The starting design was a helical minibinder of 93 residues, set against a MerR family transcriptional regulator from an unclassified Frigoribacterium.

Target sequence: MAWSTRELAELAGTTVESVRYYHQLGLLDEPERLGNGYMQYEVRHLVRLLQITRLTELGVPLAQIEAIVSTDDDPQGALRTIDAELAATIERLQRIRRELAAILQHGTSASLPEGFAEAGRDLSAADQSLLLI

Starting binder sequence: SMRRRFLEFLLEIFEYIPGAEELREAAREALENPEEGLPEFLREHLGLTDEEVDEALRLIDEMDRHEEGSREYRRAMRRLFRILRRAFRRRRR

Co-folded model of the target and the binder:
Amino acid sequence: MAWSTRELAELAGTTVESVRYYHQLGLLDEPERLGNGYMQYEVRHLVRLLQITRLTELGVPLAQIEAIVSTDDDPQGALRTIDAELAATIERLQRIRRELAAILQHGTSASLPEGFAEAGRDLSAADQSLLLI
Amino acid sequence: SMRRRFLEFLLEIFEYIPGAEELREAAREALENPEEGLPEFLREHLGLTDEEVDEALRLIDEMDRHEEGSREYRRAMRRLFRILRRAFRRRRR
């Protein structure tokens, strides 16, 4: 399958302006052009754009995105560091919610966190990559 | 068929996913009989619920009824890909 810039952006849930910006930053490779001059984005561009878009949604700085999406020495290590930081933040926020629930006493019921049993399980390389699409 | 085309698209994506050998093998197996293989692949290997499989197949049929590049085709493809992305995020080994 091949796409125009607009089609690529729509499929990835981003904008044409973002796609152009990522080209300027070198995060997204230039596609091949048809003999008529139209760009032909391919699956490899879609996968990369999905990765960039997802990491941006997670709040990853663009400088770190470059290291993760390039064929660097330890992209999985960078992701594990970010995941550990997020886990610590979640734990802190959940503690705050429990304290707030105690303050509210007779107010609206506070949601208590459940389902931590799956935390800490290592994801396969494929599962880690699929999370970024 | 559109089911064959969609399986080929998924297989192409999996070529860029490190460690996806089982997914690639399963997709190739599904390509031997796309009409029966695609629903099974979506449920068994991508973890779509029965409702998600039904919706995915409906969207594939909608894509088959419209011209590539049409608004209806692109909308259906976008919705279909959203279902897949949601399932990828849920996936367990």
């Amino acid at each position: 399958m091949a796409w125009s810039t607009r089609e690529l952006a729509e499929l990835a849930g981003t904008t044409v302006e973002s796609v152009r910006y990522y080209h300027q930053l070198g995060l997204l490779d230039e596609p091949e052009r048809l003999g008529n001059g139209y760009m032909q984005y391919e699956v490899r561009h879609l996968v990369r754009l999905l990765q960039i878009t997802r990491l941006t949604e997670l709040g990853v700085p663009l400088a770190q995105i470059e290291a993760i999406v390039s064929t660097d020495d330890d992209p999985q290590g960078a992701l594990r560091t970010i995941d550990a930081e997020l886990a610590a933040t979640i734990e802190r926020l959940q503690r705050i919610r429990r304290e707030l629930a105690a303050i509210l006493q007779h107010g609206t019921s506070a949601s208590l966190p459940e389902g931590f049993a799956e935390a800490g399980r290592d994801l396969s390389a494929a599962d880690q990559s699929l999370l970024l699409i | 068929s559109m089911r064959r085309r969609f399986l080929e698209f998924l297989l192409e994506i999996f070529e860029y996913i490190p460690g996806a050998e089982e997914l690639r093998e399963a997709a190739r197996e599904a390509l031997e009989n796309p009409e029966e293989g695609l629903p099974e692949f979506l449920r068994e290997h991508l973890g779509l619920t029965d409702e998600e499989v039904d919706e995915a197949l409906r969207l594939i049929d909608e894509m088959d009824r419209h011209e590539e590049g049409s608004r209806e085709y692109r909308r259906a493809m976008r919705r279909l890909f959203r279902i897949l992305r949601r399932a990828f995020r849920r996936r367990r080994r």

All complexes were modelled, and every binding outcome was predicted from them rather than measured.

The binder met the target with its first and fifth helices. On helix 1, F9 lay against target M1, W3, V43 and L46, while binder E12, I13 and Y16 gathered around target V43, with Y16 also reaching target R44 and V47. On helix 5, F81 rested on target L11 and L50, and R85 touched the same L50. Binder R74 lay along target E7 and formed a salt bridge with E10. Like charges met where binder R74 approached target R6 and where binder R89 leaned on target R54.

Each design was compared with the best one so far, called the template.

## Design 1: M77F

Binder M77, on helix 5, only grazed target M1 and L11. The binder was altered by M77F, and its predicted grip on the target tightened. The ring settled against target M1, W3 and L11, probably filling this hydrophobic patch better than the slender methionine had. The pose also shifted: binder F81 replaced F9 against target L46, and binder R74 and R78 formed salt bridges with target E7 and E10, respectively. The edit was carried forward.

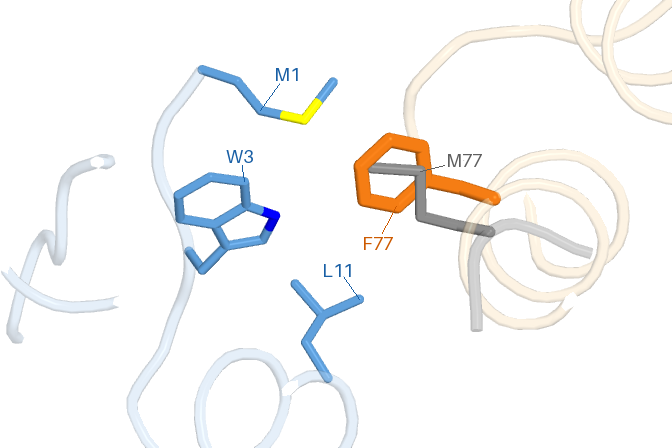
M77F beside target M1, W3 and L11, with the old side chain in gray, the new one in orange and target residues in blue. The close-ups each come from a single predicted structure, whose polar contacts are dashed; only those that persist from model to model count as bonds in the text.

## Design 2: R89A

R89A removed a helix 5 arginine that formed a salt bridge with target E57 but also lay near the positive R54. Predicted affinity after the edit was improved. The alanine made no lasting target contact, and binder R92 came to rest against target R54. Relief of charge repulsion may have outweighed the lost salt bridge. The template now carried M77F and R89A.

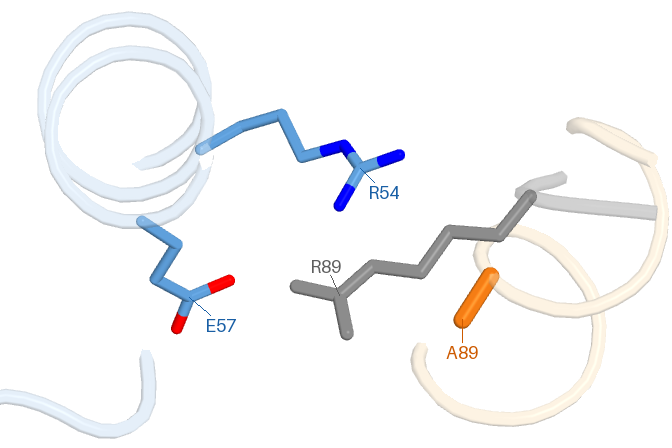
R89A with target R54 and E57.

## Design 3: P39E

P39E replaced a helix 3 proline that had no stable contact with the target. The edit was expected to leave binding about as it was. The glutamate found no partner either, which probably explained why the added charge mattered little. The template was retained.

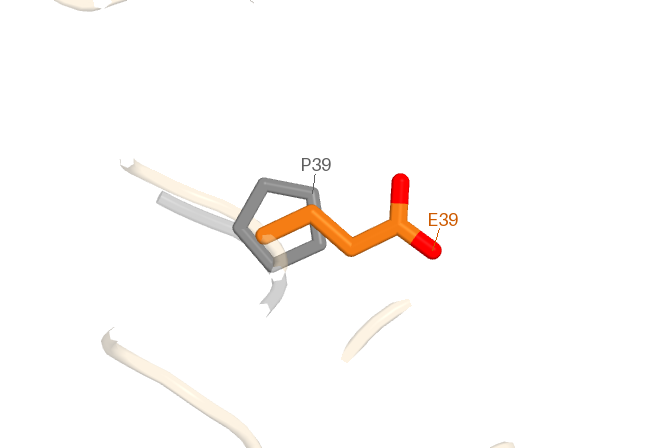
P39E, with no target residue near enough to be drawn.

## Design 4: F81A

F81A removed the helix 5 ring that lay against target L11, L46 and L50. Relative to the template, predicted binding was far worse. The binder could no longer be placed reliably on the target, suggesting that a methyl group could not stand in for a ring spanning these leucines. F81 was kept.

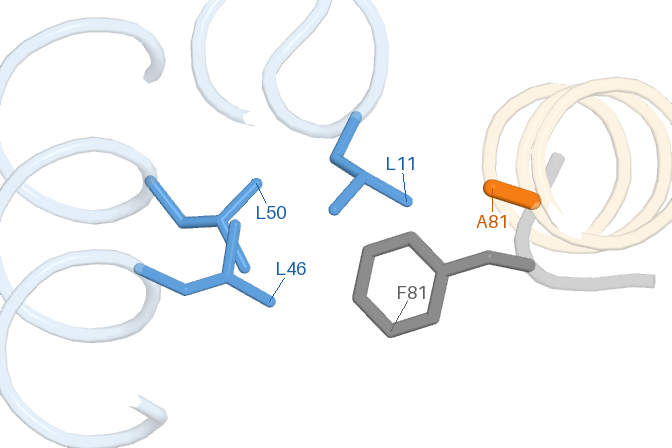
F81A with target L11, L46 and L50.

## Design 5: F81Y

F81Y added a hydroxyl to the same ring, amid target L11, L46 and L50. The prediction classed this mutant as strongly affinity-reducing. Again no dependable pose emerged, so its contacts could not be read. The leucine cluster may have offered the hydroxyl neither room nor a hydrogen-bond partner. The edit was dropped.

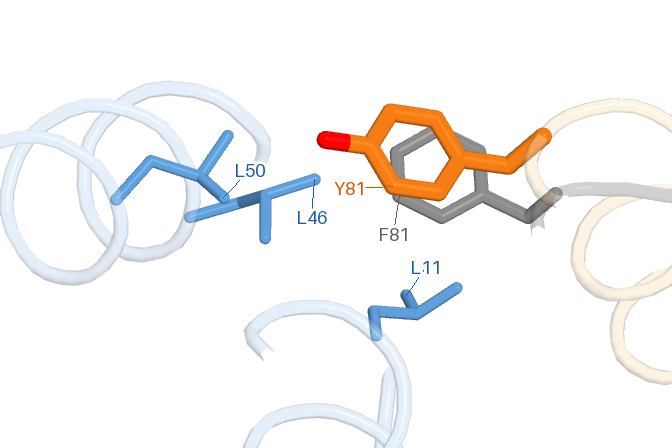
F81Y with target L11, L46 and L50.

## Design 6: F77W

Binder F77 contacted target M1, W3 and L11. When it was enlarged by F77W, the modelled grip loosened greatly. Tryptophan still met target M1 and L11 but lost W3, perhaps because the bulkier indole could not lie at the angle the phenyl ring had taken. The template kept F77.

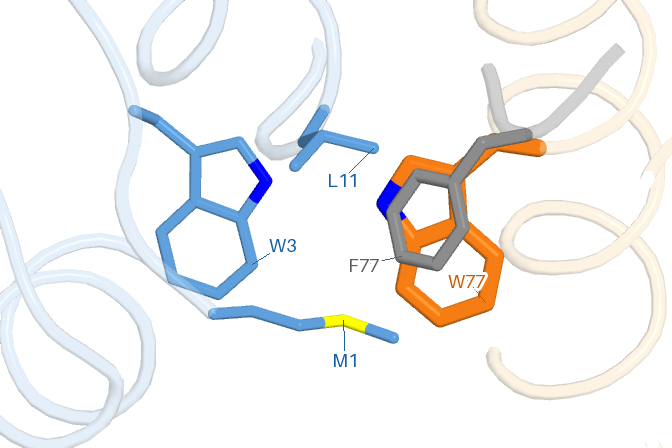
F77W with target M1, W3 and L11.

## Design 7: Y73A

Y73A truncated a helix 5 tyrosine that leaned on target M1. Computed affinity afterwards was essentially unchanged. Alanine did not reach the target, and binder R74 drew back from target E7, while binder R78 gained a salt bridge to E7 and contact with L11. The tyrosine's contribution was apparently small or readily offset. The edit was not adopted.

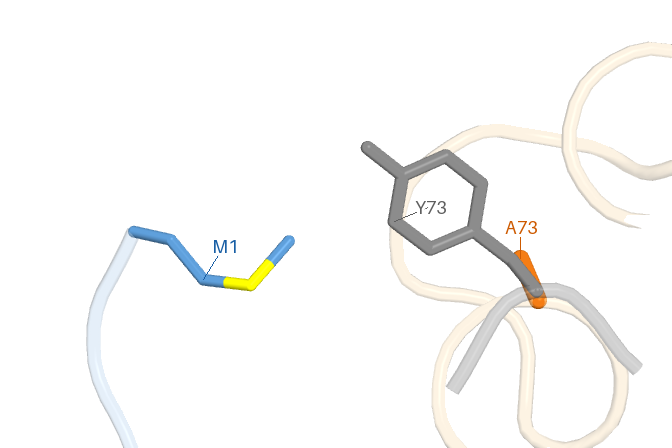
Y73A with target M1.

## Design 8: F77M

F77M restored the original methionine in place of the ring touching target M1, W3 and L11. The reversal was expected to weaken binding considerably. Methionine held only target M1, and binder F81 lost target L50. This suggested that F77 both covered its own patch and helped seat F81, one helical turn away. The template stood.

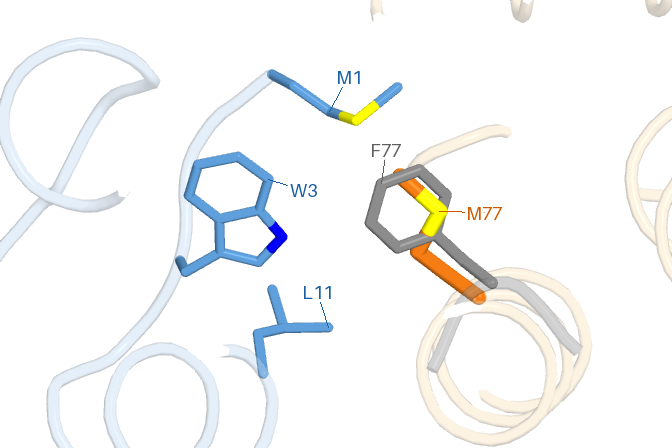
F77M with target M1, W3 and L11.

## Design 9: E12V

E12V put a hydrophobic residue in place of the helix 1 glutamate beside target V43. The design was predicted to bind worse than the template. Valine still touched V43, but binder I13 lost target V47 and binder R74 eased off target E7, although binder R78 gained contacts with E7 and L11. These exchanges gave no clear explanation; valine's low helix propensity may have contributed. E12 was kept.

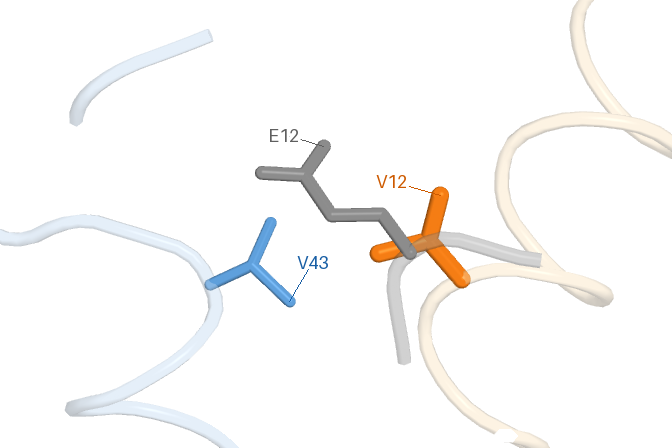
E12V with target V43.

## Design 10: I13F

I13F enlarged a helix 1 residue that, in the template, touched only target V47. The mutant was classed as affinity-enhancing in the prediction. Phenylalanine spread across target V43, L46, V47 and L50, and binder R78 gained contact with target L11. The ring probably buried hydrophobic surface beyond isoleucine's reach, adjoining that covered by binder F81. I13F joined M77F and R89A in the template.

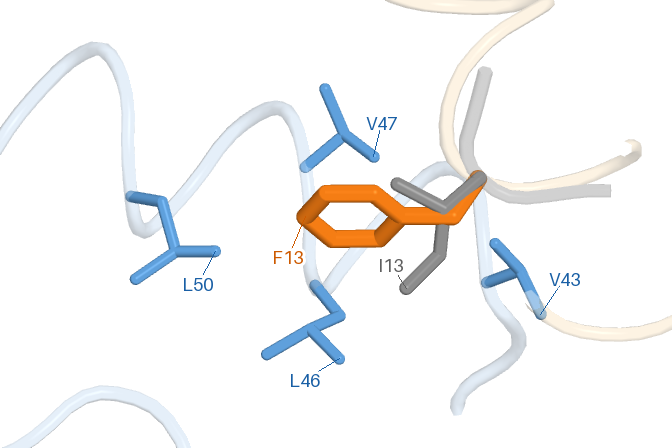
I13F with target V43, L46, V47 and L50.

## Design 11: R74M

Binder R74, on helix 5, hydrogen-bonded to the backbone of target A2 and lay along E7 in a salt bridge. Altering it by R74M kept the predicted grip about as it was. Methionine rested against target W3 and E7, and binder R85 gained target L50. Nonpolar contact seemed to compensate for the lost polar bonds. The template was unchanged.

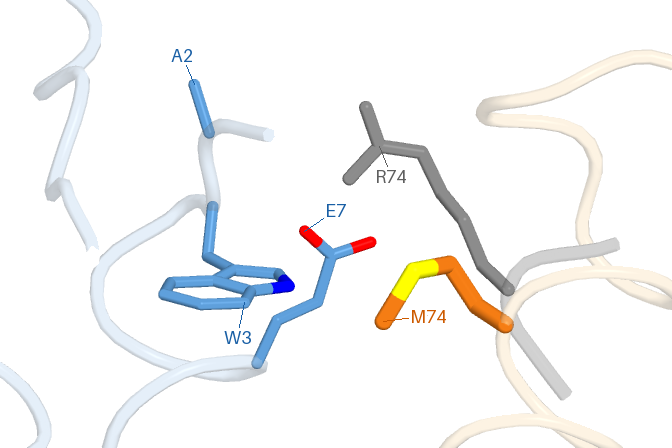
R74M with target A2, W3 and E7.

## Design 12: R74F

R74F substituted a ring for the same arginine and its links to target A2 and E7. Predicted affinity after this edit was about the same. The ring touched target W3, E7, E10 and L11, while binder F9 gained target M1 and L46 and binder R85 gained target L50. The broader contact may only have repaid the cost of losing polar bonds beside acidic residues. R74 stayed.

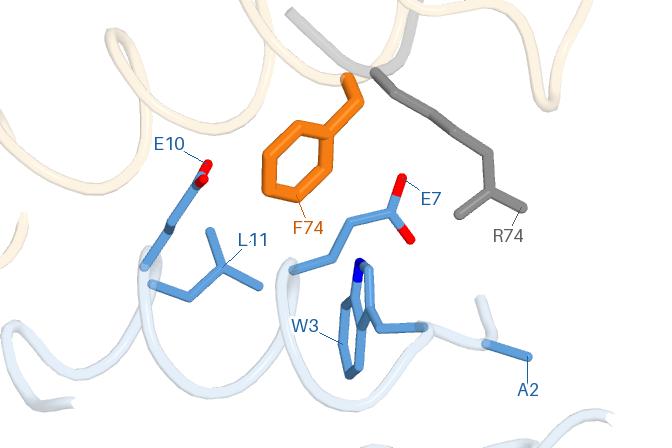
R74F with target A2, W3, E7, E10 and L11.

## Design 13: F81R

F81R introduced a charged side chain where the ring met target L11, L46 and L50. It was expected to weaken binding severely. Arginine retained only L50, and the pose shifted, with binder F13 losing target L46 and binder R74 losing its salt bridge to target E7. The leucines probably could not accommodate a buried charge. The edit was discarded.

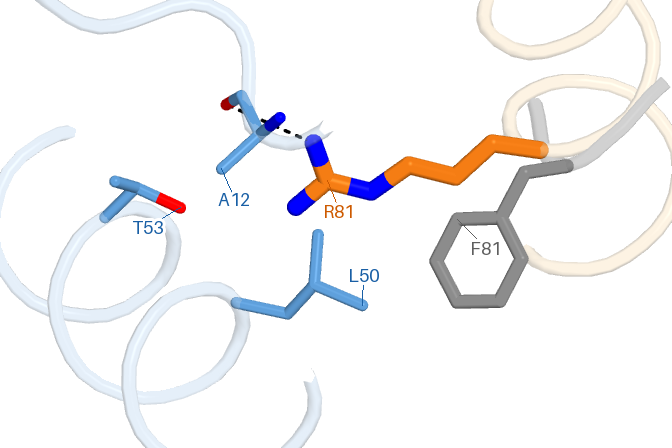
F81R with target A12, L50 and T53, the old binder superimposed on the new pose.

## Design 14: D64E

D64E lengthened an acidic residue on helix 4 that made no persistent target contact. Design and template were predicted to be roughly equivalent. The glutamate likewise stayed clear of the target, so the extra methylene presumably had nothing to act on. D64 was retained.

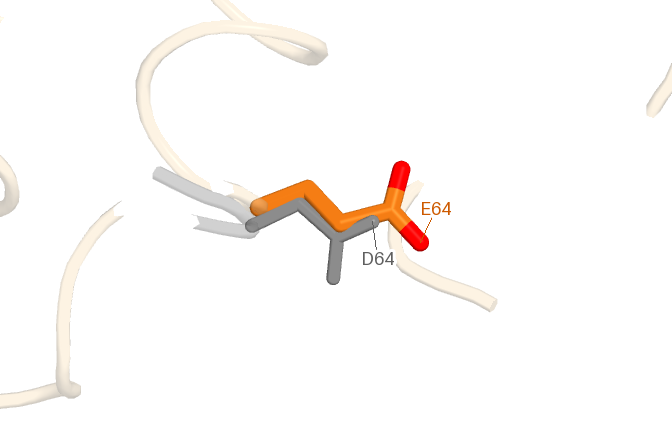
D64E, with no target residue within drawing range.

## Design 15: E29N

E29N neutralized a helix 2 glutamate that lay outside the interface. The prediction placed this mutant as approximately affinity-neutral. Asparagine did not engage the target either, suggesting that charge here had little bearing on the complex. The edit was not carried forward.

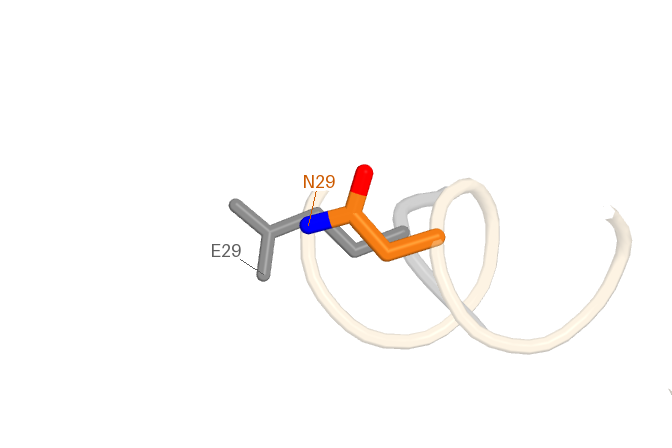
E29N, with no target residue close enough to show.

## Design 16: F81M

Binder F81, seated on target L11, L46 and L50, was given a flexible nonpolar side chain by F81M. The computed grip loosened sharply. Methionine merely brushed target L50; binder F13 lost target L46, and binder R85 lost a hydrogen bond to the backbone of target L11, despite gains by binder F9 and R74. Hydrophobicity alone was apparently insufficient without the broad, rigid ring. The template kept F81.

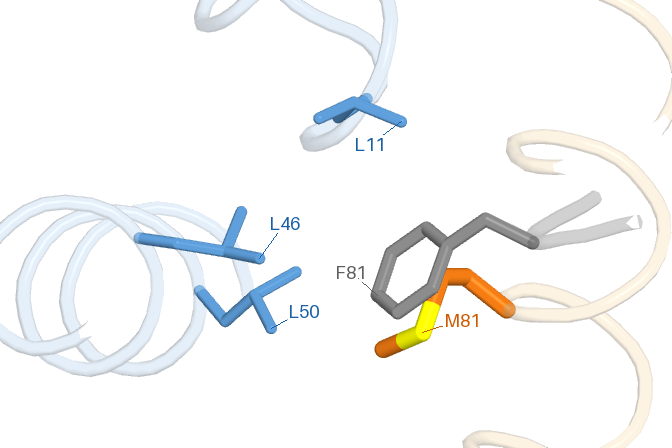
F81M with target L11, L46 and L50.

## Design 17: F77Y

F77Y added a hydroxyl to the ring lying on target M1, W3 and L11. Predicted affinity after the edit was reduced. Tyrosine kept the same partners, though binder R78 lost target L11 and binder F9 gained target L46. The preserved ring shape may explain why the loss was milder than with tryptophan or methionine, with the remaining cost coming from a polar group in nonpolar surroundings. F77 stayed.

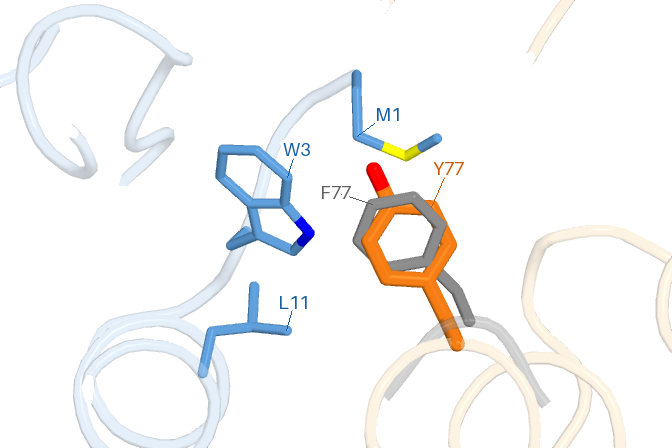
F77Y with target M1, W3 and L11.

## Design 18: F81S

F81S exchanged the ring among target L11, L46 and L50 for a small polar side chain. The edit was expected to weaken binding greatly. Serine made only glancing contact with target L11, presumably leaving the leucine cluster largely uncovered. The edit was rejected.

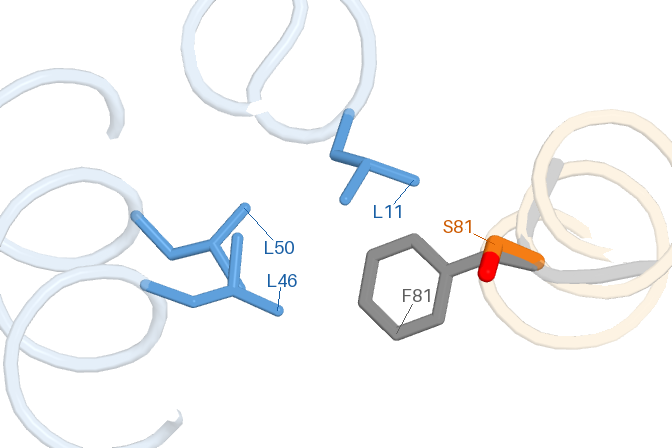
F81S with target L11, L46 and L50.

## The final design and the target's preferences

The best overall was design 10, carrying I13F, M77F and R89A. It was predicted to bind far better than the starting design, and its interface was modelled with confidence.

Final binder sequence: SMRRRFLEFLLEFFEYIPGAEELREAAREALENPEEGLPEFLREHLGLTDEEVDEALRLIDEMDRHEEGSREYRRAFRRLFRILRRAFARRRR

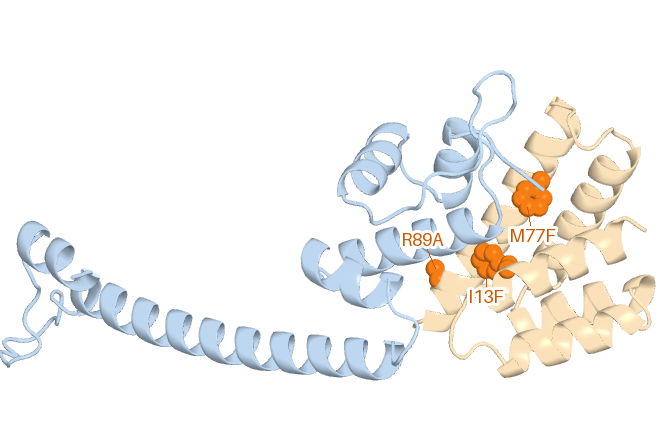
The whole final complex, with the target in pale blue, the binder in pale orange and side chains that differ from the start as orange spheres.

The predictions favored phenylalanines covering the target's hydrophobic surface: binder F77 on target M1, W3 and L11, binder F81 on target L11, L46 and L50, and binder F13 on target V43, L46, V47 and L50. Position 81 was the strictest, since alanine, serine, methionine, tyrosine and arginine were all far worse. At position 77, tyrosine was worse, and tryptophan and methionine far worse. Binder F9 and Y16 flanked this core but were never edited.

At the rim, the predictions favored alanine over arginine at binder position 89, near target R54, and glutamate over valine at position 12. Binder R78 paired with target E10, and binder R85 hydrogen-bonded to the backbone of target L11 and A12, though neither was tested directly. Binder position 74 accepted arginine, methionine or phenylalanine, and the edits at 29, 39, 64 and 73 made little difference. Above all, the predictions favored keeping plain phenyl rings at 77 and 81, and avoiding replacements there that changed the shape or added polarity.